Student: The target is the carbohydrate diacid regulator from Clostridium, possibly just one domain of it.

Target sequence: MEVLSSELAKGIVDRTMGVVSHNINIMNEQGTIIASGDKSRIGNIHEGAIIALQRKSEFIVDENESEKLKGVLPGINLVIEFKNRVVGVIGVTGRPEEVSQYGKLIKSTAEMIIEQEHIIRGVRVE

Starting minibinder: MSKLKATKVTRRFFVNFLDIAEDDSVEEVEELLDLHIEIVKEYPELYRFFKKMKRAYLRLAKKNGKVSREELEEELEKILEE

Here is the predicted structure of the unmutated complex.
């Protein structure tokens, strides 16, 4: 089931990009970017998201690590959870020490939005 | 008439927010709360929730000059019960 739709992800990114100076990416369960402040990246695989999905946990990319991964800028990649399942990844571009606390709160706020959408639309996750 | 339940996600947000509020300046915390209010503005239950959080935080900061983690945690729990 698609819990984190492209439409929902776009709404989150658009509202967040209206107030933060850091680029935001949202990736689906396959690591594909489905929403971004940089629209040219939508549809690309994000290698940092793949690692976060495999670990089912955050993956931090400092400047040294970004040089080892194709198409990945420094930042933090946080899994998005719904009912104890990983349903996607949110990525915040920037120096990890500057964006880490932002990322954790934005992740939880995105998860609260997903919970509200589930209530409103009656989406089930089995 | 708030139906925002105390979910696992809400409580994880509280833990992270309490950590930030303990370490950061009042101005930085207010900016962070304003960011989240904007993100959720199309979701009335969440919008109201974050507005209450901002008001509670600023009231405690004004009262004491700094915000006790314990006092803030108590206020956040009250918001979930409203």
């Amino acid at each position: 089931m698609e819990v984190l739709s492209s439409e929902l992800a776009k709404g989150i990114v658009d509202r967040t990009m209206g107030v933060v100076s850091h680029n935001i990416n949202i990736m689906n369960e396959q690591g594909t970017i489905i929403a971004s402040g940089d629209k040219s990246r939508i549809g690309n695989i994000h290698e940092g998201a793949i690692i976060a999905l495999q670990r089912k946990s955050e993956f931090i990319v400092d400047e040294n690590e970004s040089e080892k991964l194709k198409g990945v800028l420094p930042g933090i990649n946080l899994v998005i959870e719904f009912k104890n399942r990983v349903v996607g990844v949110i990525g915040v571009t920037g120096r990890p020490e500057e964006v880490s606390q932002y990322g954790k709160l934005i992740k939880s706020t995105a998860e609260m939005i997903i919970e509200q959408e589930h209530i409103i639309r009656g989406v089930r996750v089995e | 008439m708030s139906k925002l339940k105390a979910t696992k996600v809400t409580r994880r947000f509280f833990v992270n927010f309490l950590d930030i509020a303990e370490d950061d300046s009042v101005e930085e915390v207010e900016e962070l709360l304003d960011l989240h209010i904007e993100i959720v503005k199309e979701y009335p239950e969440l919008y109201r929730f974050f507005k209450k959080m901002k008001r509670a935080y600023l009231r405690l900061a004004k009262k004491n000059g700094k915000v006790s983690r314990e006092e803030l945690e108590e206020e956040l729990e009250k918001i979930l019960e409203e």

Tutor: All the structures and binding effects we discuss are predicted by computation, not measured in a laboratory.

Student: The binder's Glu38 rests against the target's Val19. What does Glu38Ala do?

Tutor: The modelled interface stays about the same. Ala38 only grazes the target's Arg15 and Val19, so the glutamate probably contributes little. The starting design remains the parent sequence, the best so far, on which each change is made.

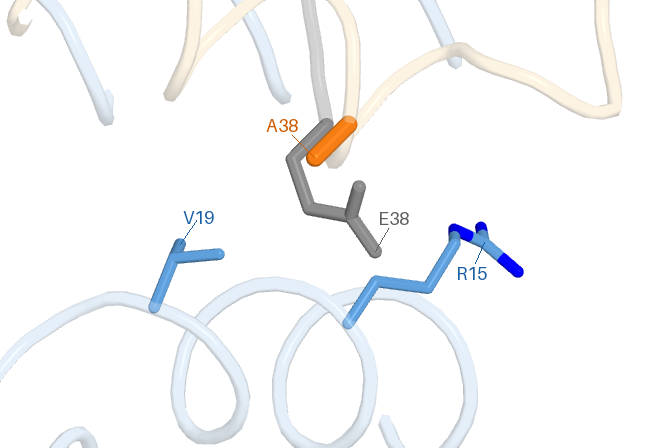
Glu38Ala beside the target's Arg15 and Val19, with the old side chain gray, the new one orange and target residues blue. The close-ups each come from a single predicted structure, whose polar contacts are dashed; the discussion ignores those that don't recur across predictions.

Student: Leu46, on the binder's third helix, lies against the target's Met112, Ile113 and Gln116. How about Leu46Trp?

Tutor: The modelled interface deteriorates. Tryptophan keeps Met112 and Gln116 but loses Ile113, although the binder's His36 gains a hydrogen bond to the target's backbone at Leu105. The rigid ring probably fits this largely hydrophobic patch less well than leucine.

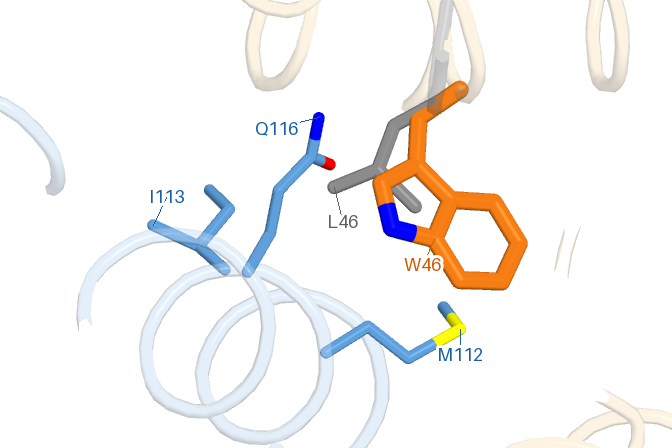
Leu46Trp with the target's Met112, Ile113 and Gln116.

Student: On the binder's second helix, Leu35 touches the target's Val19 and Val20. What happens with Leu35Phe?

Tutor: There is little difference in the modelled interface. The ring keeps both valines and also reaches the target's Thr16 and Ile106. Touching more residues evidently need not help, and Leu35 stays.

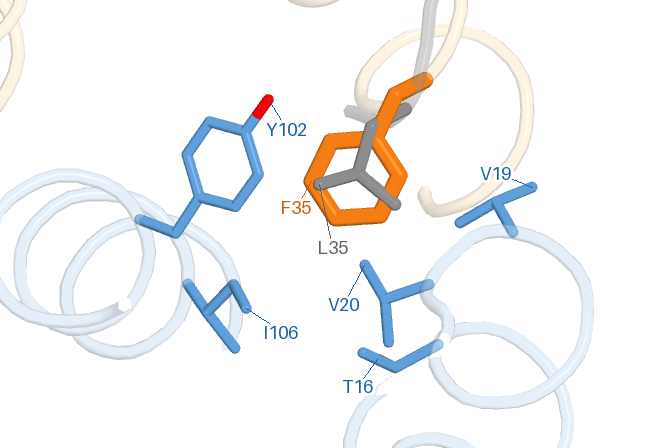
Leu35Phe among the target's Thr16, Val19, Val20, Tyr102 and Ile106.

Student: Phe13, on the binder's first helix, covers the target's Leu105, Ser108 and Met112. And Phe13Leu?

Tutor: That change makes the modelled interface deteriorate. Leu13 retains only Ser108, though the binder's Leu4 now meets Met112. Leucine seems too small to span the hydrophobic side chains on either side of the serine.

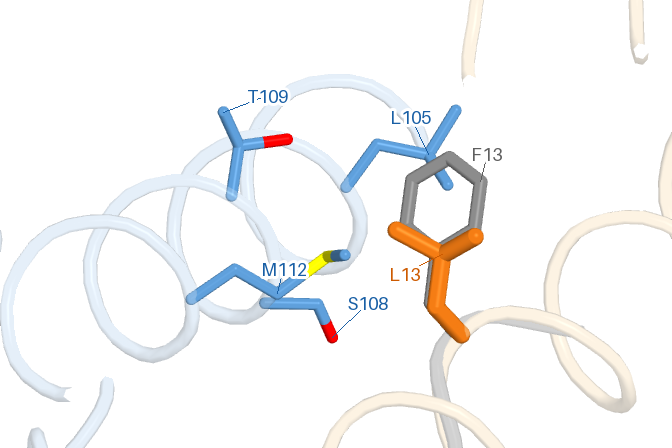
Phe13Leu facing the target's Leu105, Ser108, Thr109 and Met112.

Student: The binder's Lys8 just brushes Asn84 in a target loop. What comes of Lys8Arg?

Tutor: The modelled interface holds steady. Arginine forms a hydrogen bond to Asn84, but such a bond may gain little if it merely replaces bonds to water. The parent sequence keeps lysine.

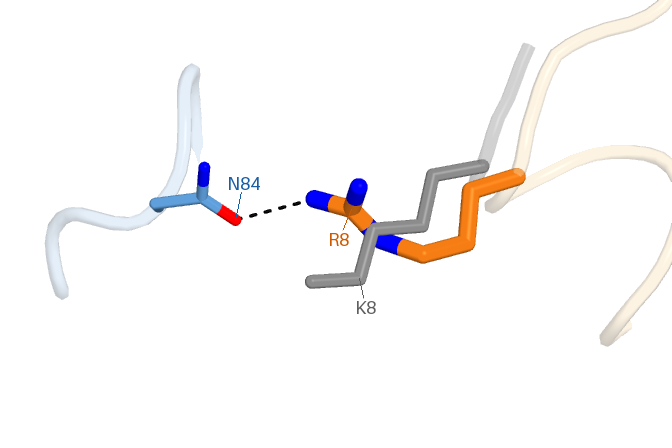
Lys8Arg next to the target's Asn84.

Student: Back to the binder's Phe13, across the target's Leu105, Ser108 and Met112. How does Phe13Ile fare?

Tutor: Here the modelled interface deteriorates. Isoleucine reaches Ser108 and Met112 but misses Leu105. The binder's Asn16 gains a hydrogen bond to Ser108, while its Val9 loses touch with that serine. Both smaller replacements give up Leu105, suggesting that the ring's reach matters.

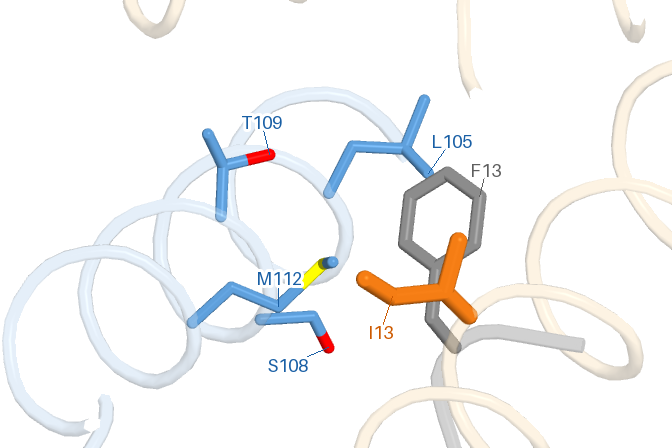
Phe13Ile with the target's Leu105, Ser108, Thr109 and Met112.

Student: What about Lys8His, where the binder's lysine grazes the target's Asn84?

Tutor: It leaves the modelled interface essentially unchanged. Histidine makes no lasting contact with the target, so the slight touch on Asn84 looks dispensable.

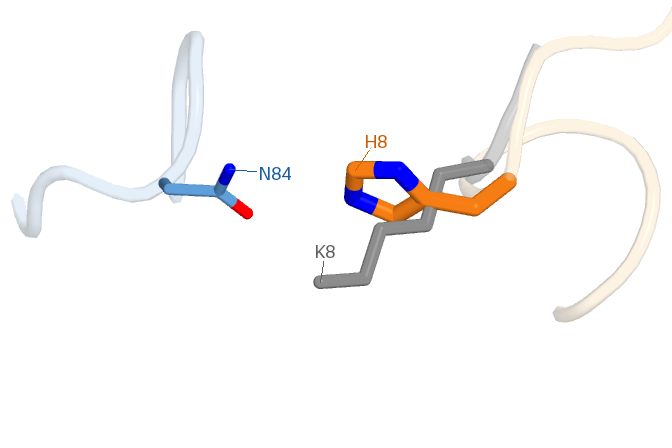
Lys8His near the target's Asn84.

Student: Tyr43, in a binder loop, leans on the target's Ile113 and Glu117 and hydrogen-bonds to the glutamate. What does Tyr43Lys give?

Tutor: The modelled interface deteriorates. Lysine forms a salt bridge with Glu117 but leaves Ile113, and several contacts shift elsewhere. Pairing opposite charges apparently cannot replace a ring that offers both hydrophobic packing and a hydrogen bond.

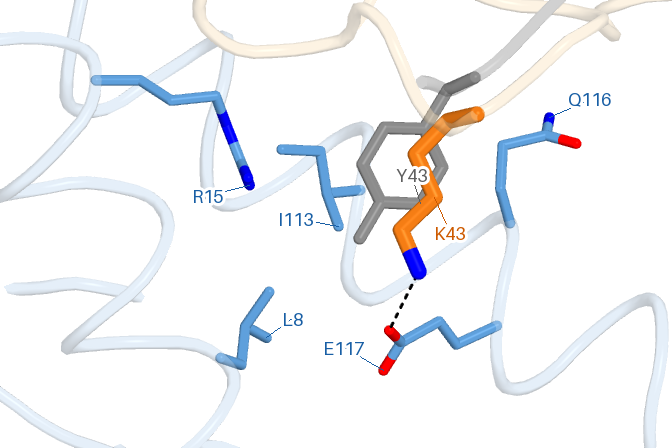
Tyr43Lys with nearby target residues, including Ile113, Gln116 and Glu117.

Student: Ile20, on the binder's first helix, touches the target's Gln101 and Leu105. What follows from Ile20Val?

Tutor: The modelled interface improves, and this design becomes the parent sequence. Valine keeps Gln101 and lets go of Leu105. A shorter side chain might let the helix settle more comfortably, but the contacts alone don't explain the gain.

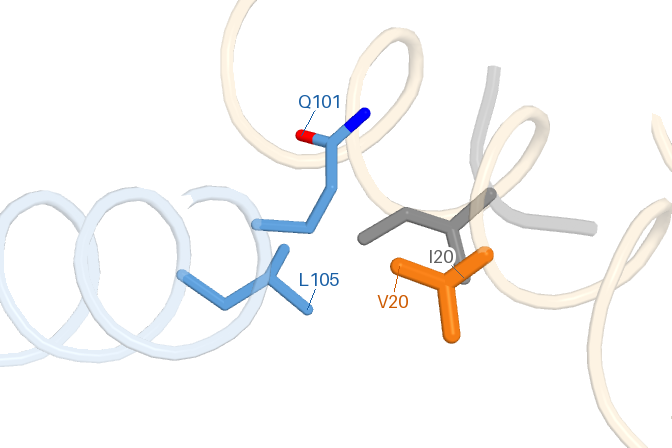
Ile20Val opposite the target's Gln101 and Leu105.

Student: The binder's Val9 sits against the target's Ser108, Glu111 and Met112. How does Val9Trp turn out?

Tutor: With tryptophan, the modelled interface deteriorates. The ring keeps Glu111 and Met112 but trades Ser108 for Glu115, and the binder's Arg12 gains a salt bridge with the target's Glu81. Tryptophan is probably too bulky to nestle against the target helix as valine does.

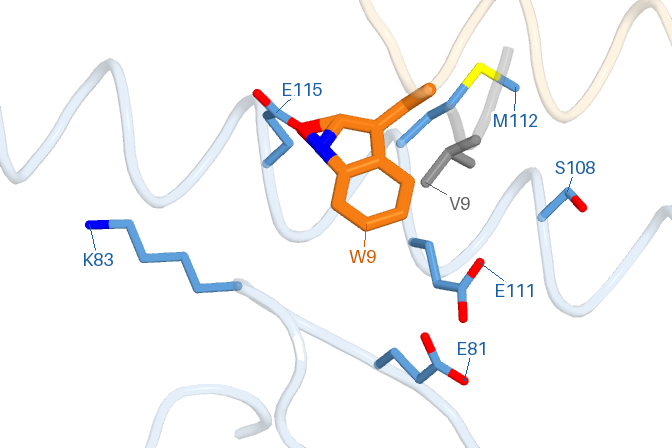
Val9Trp with nearby target residues, including Ser108, Glu111, Met112 and Glu115.

Student: The binder's Lys8 still only skims the target's Asn84. What does Lys8His do in this parent sequence?

Tutor: The modelled interface is much as before. Histidine again finds no stable partner, and a new hydrogen bond from the binder's Thr7 to the target's Glu115 brings no net benefit. Lysine stays.

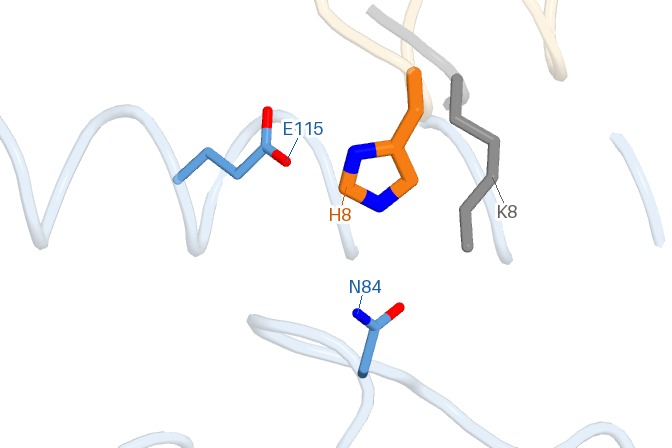
Lys8His with the target's Asn84 and Glu115.

Student: The binder's Ile39 packs against the target's Thr16 and Thr109, with a backbone hydrogen bond to Arg15. And Ile39Val?

Tutor: This time the modelled interface deteriorates. Valine keeps the hydrogen bond and touches Arg15 and Thr16, but not Thr109. The binder's Leu35 also loses the target's Ile106, while the binder's Val20 picks up Leu105. Isoleucine's extra carbon may help fill the space between the two target helices.

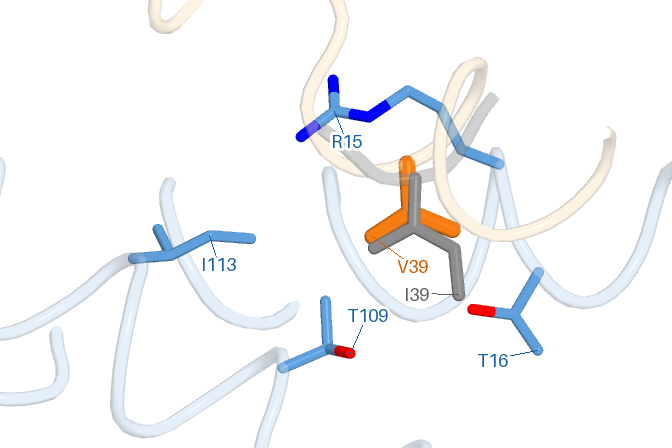
Ile39Val among the target's Arg15, Thr16, Thr109 and Ile113.

Student: What about Glu38Trp, where the binder's glutamate rests on the target's Val19?

Tutor: The modelled interface neither improves nor deteriorates appreciably. Tryptophan lies against the target's Arg15 and hydrogen-bonds to its backbone, while the binder's Leu35 loses Ile106 and its Ile39 loses Thr109. Gains and losses may cancel. Since alanine is also neutral, this position looks tolerant, and glutamate stays.

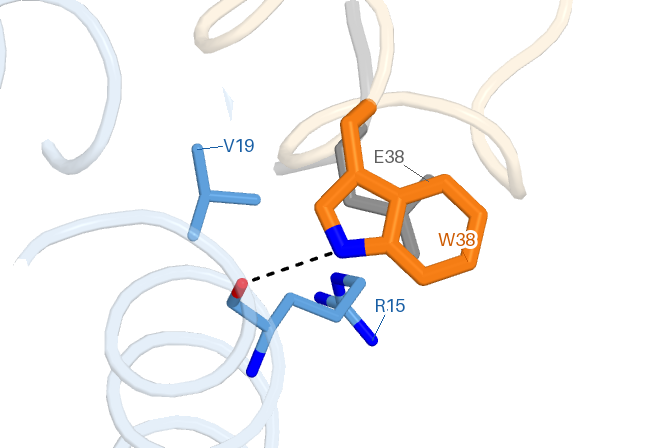
Glu38Trp beside the target's Arg15 and Val19.

Student: The binder's Tyr43 touches the target's Ile113 and hydrogen-bonds to Glu117. What is the effect of Tyr43Phe?

Tutor: The modelled interface deteriorates. Phenylalanine holds on to Ile113 but, lacking the hydroxyl, loses Glu117, and the binder's Leu35 slips off the target's Ile106. Lysine keeps only the glutamate and phenylalanine only the isoleucine, so the site appears to need both engaged.

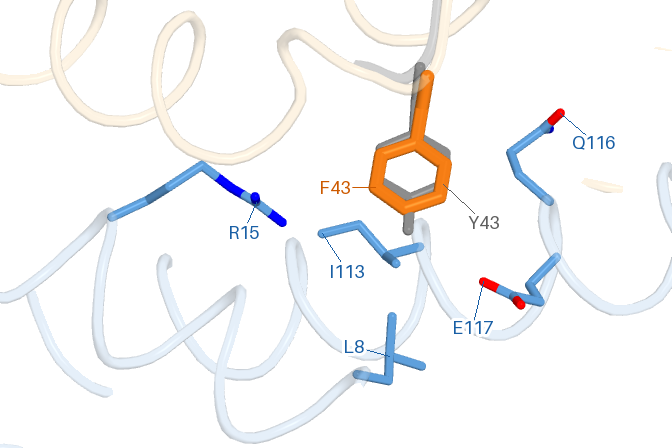
Tyr43Phe with nearby target residues, including Ile113, Gln116 and Glu117.

Student: In this parent sequence, the binder's Leu35 contacts the target's Thr16, Val19, Val20, Tyr102 and Ile106. How does Leu35Ala do?

Tutor: The modelled interface improves, so Ala35 joins Val20 in the parent sequence. Alanine touches only Val19. The binder's Ile39 gains Val19 and loses Thr109, and its Lys41 leaves the target's Arg15. Alanine favors helices and may let this one reseat, but that is tentative: the contacts offer no clear reason, and the neutral phenylalanine argues against simple crowding. It also seems that reaching Thr109 is not the whole story for Ile39.

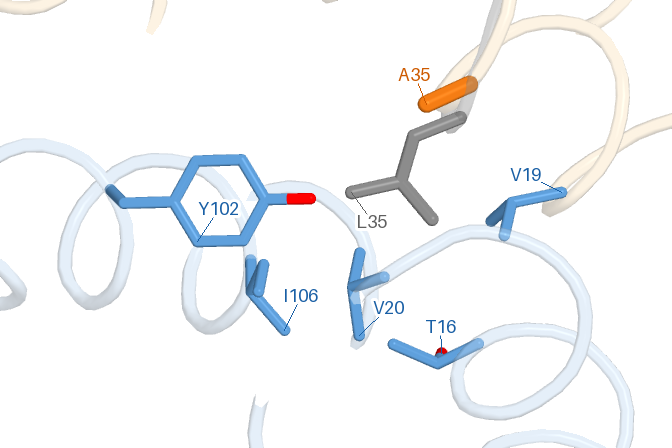
Leu35Ala facing the target's Thr16, Val19, Val20, Tyr102 and Ile106.

Student: Asn16, on the binder's first helix, lies against the target's Lys104 and Leu105. What happens with Asn16Asp?

Tutor: Aspartate improves the modelled interface and is carried into the parent sequence. It touches only Lys104, and the binder's Phe50 loses the target's Met112. No salt bridge appears, but a negative charge beside the positive lysine is a plausible reason for the gain.

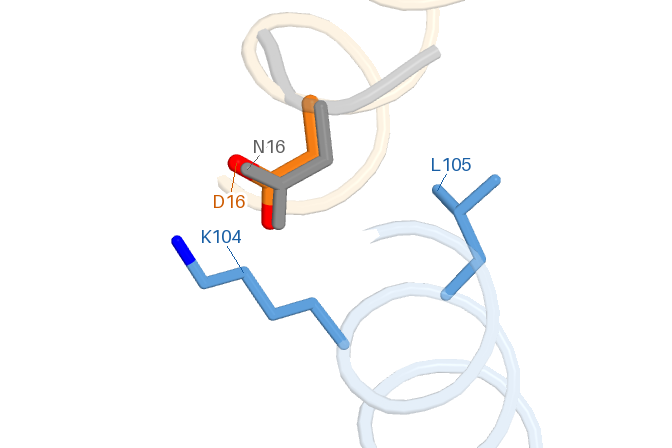
Asn16Asp next to the target's Lys104 and Leu105.

Student: Asp24, in a binder loop, has no persistent contact with the target. What about Asp24Ile?

Tutor: The modelled interface deteriorates. Isoleucine finds no partner either, although the binder's Tyr43 gains the target's Gln116 and its Phe50 regains Met112. The contacts don't account for the loss. Aspartate may suit the loop's shape, or its exposure to water, better than a hydrophobic side chain.

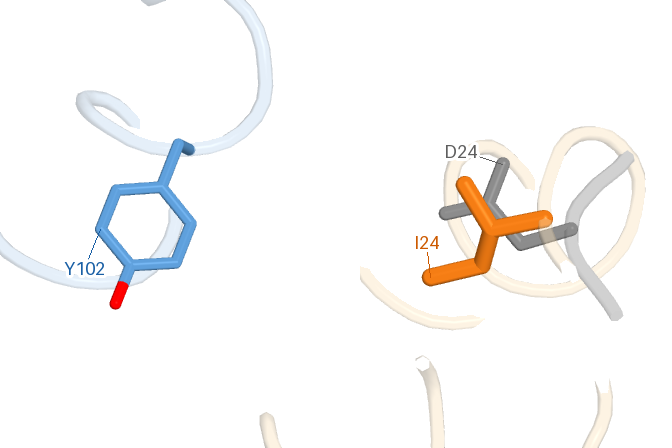
Asp24Ile with the target's Tyr102.

Student: The binder's Lys8 now hydrogen-bonds to the target's Asn84. What does Lys8Arg do here?

Tutor: The modelled interface is about level. Arginine bonds to the same asparagine, and the binder's His36 shifts its packing from the target's Thr109 to Ile106. The two positive side chains seem interchangeable, and lysine stays.

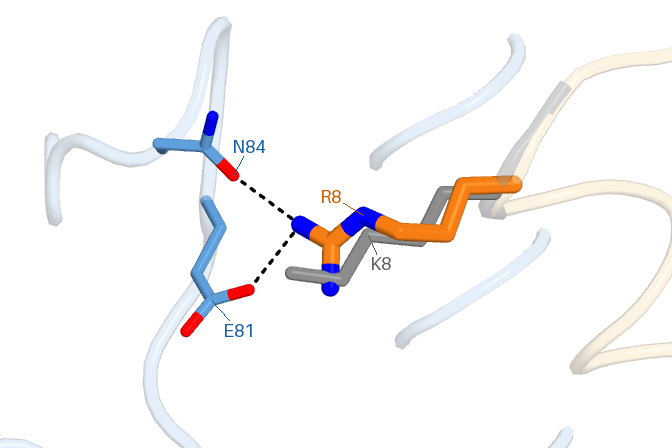
Lys8Arg near the target's Glu81 and Asn84.

Student: Which design is best overall?

Tutor: The one carrying Ile20Val, Leu35Ala and Asn16Asp. Its modelled interface improves greatly on the starting one and is predicted with confidence.

Final minibinder: MSKLKATKVTRRFFVDFLDVAEDDSVEEVEELLDAHIEIVKEYPELYRFFKKMKRAYLRLAKKNGKVSREELEEELEKILEE

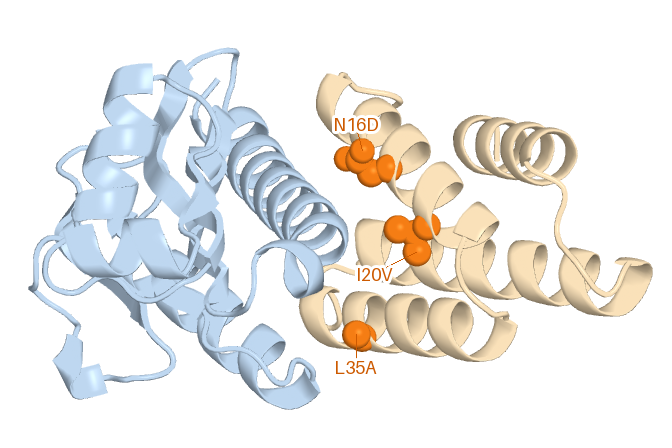
The whole final complex, with the target pale blue, the binder pale orange and the side chains that differ from the start as orange spheres.

Student: So what does this target want from a binder?

Tutor: The predictions favor well-fitted hydrophobic side chains along the target helix that runs from Gln101 to Glu117. On the binder, that means a compact Val9 against Ser108 and Met112, an aromatic Phe13 spanning Leu105 to Met112, and Leu46 on Met112 and Ile113. Tyr43 supplies both a ring for Ile113 and a hydroxyl for Glu117, while Ile39 meets the target's other helix at Arg15, Thr16 and Val19.

They also favor small side chains at binder positions 20 and 35, and an aspartate at 16, facing the target's Lys104. Binder positions 8 and 38 tolerate the replacements tried. The binder's Leu32, His36 and Val40 make contacts too, as do Arg12 and Glu42 through salt bridges with the target's Glu111 and Arg15, but their preferences are untested.

In the binder, the predictions argue against tryptophan at 9 or 46, smaller side chains at 13 or 39, giving up either half of Tyr43's role, and isoleucine at loop position 24. Extra contacts alone are no guarantee of stronger predicted binding.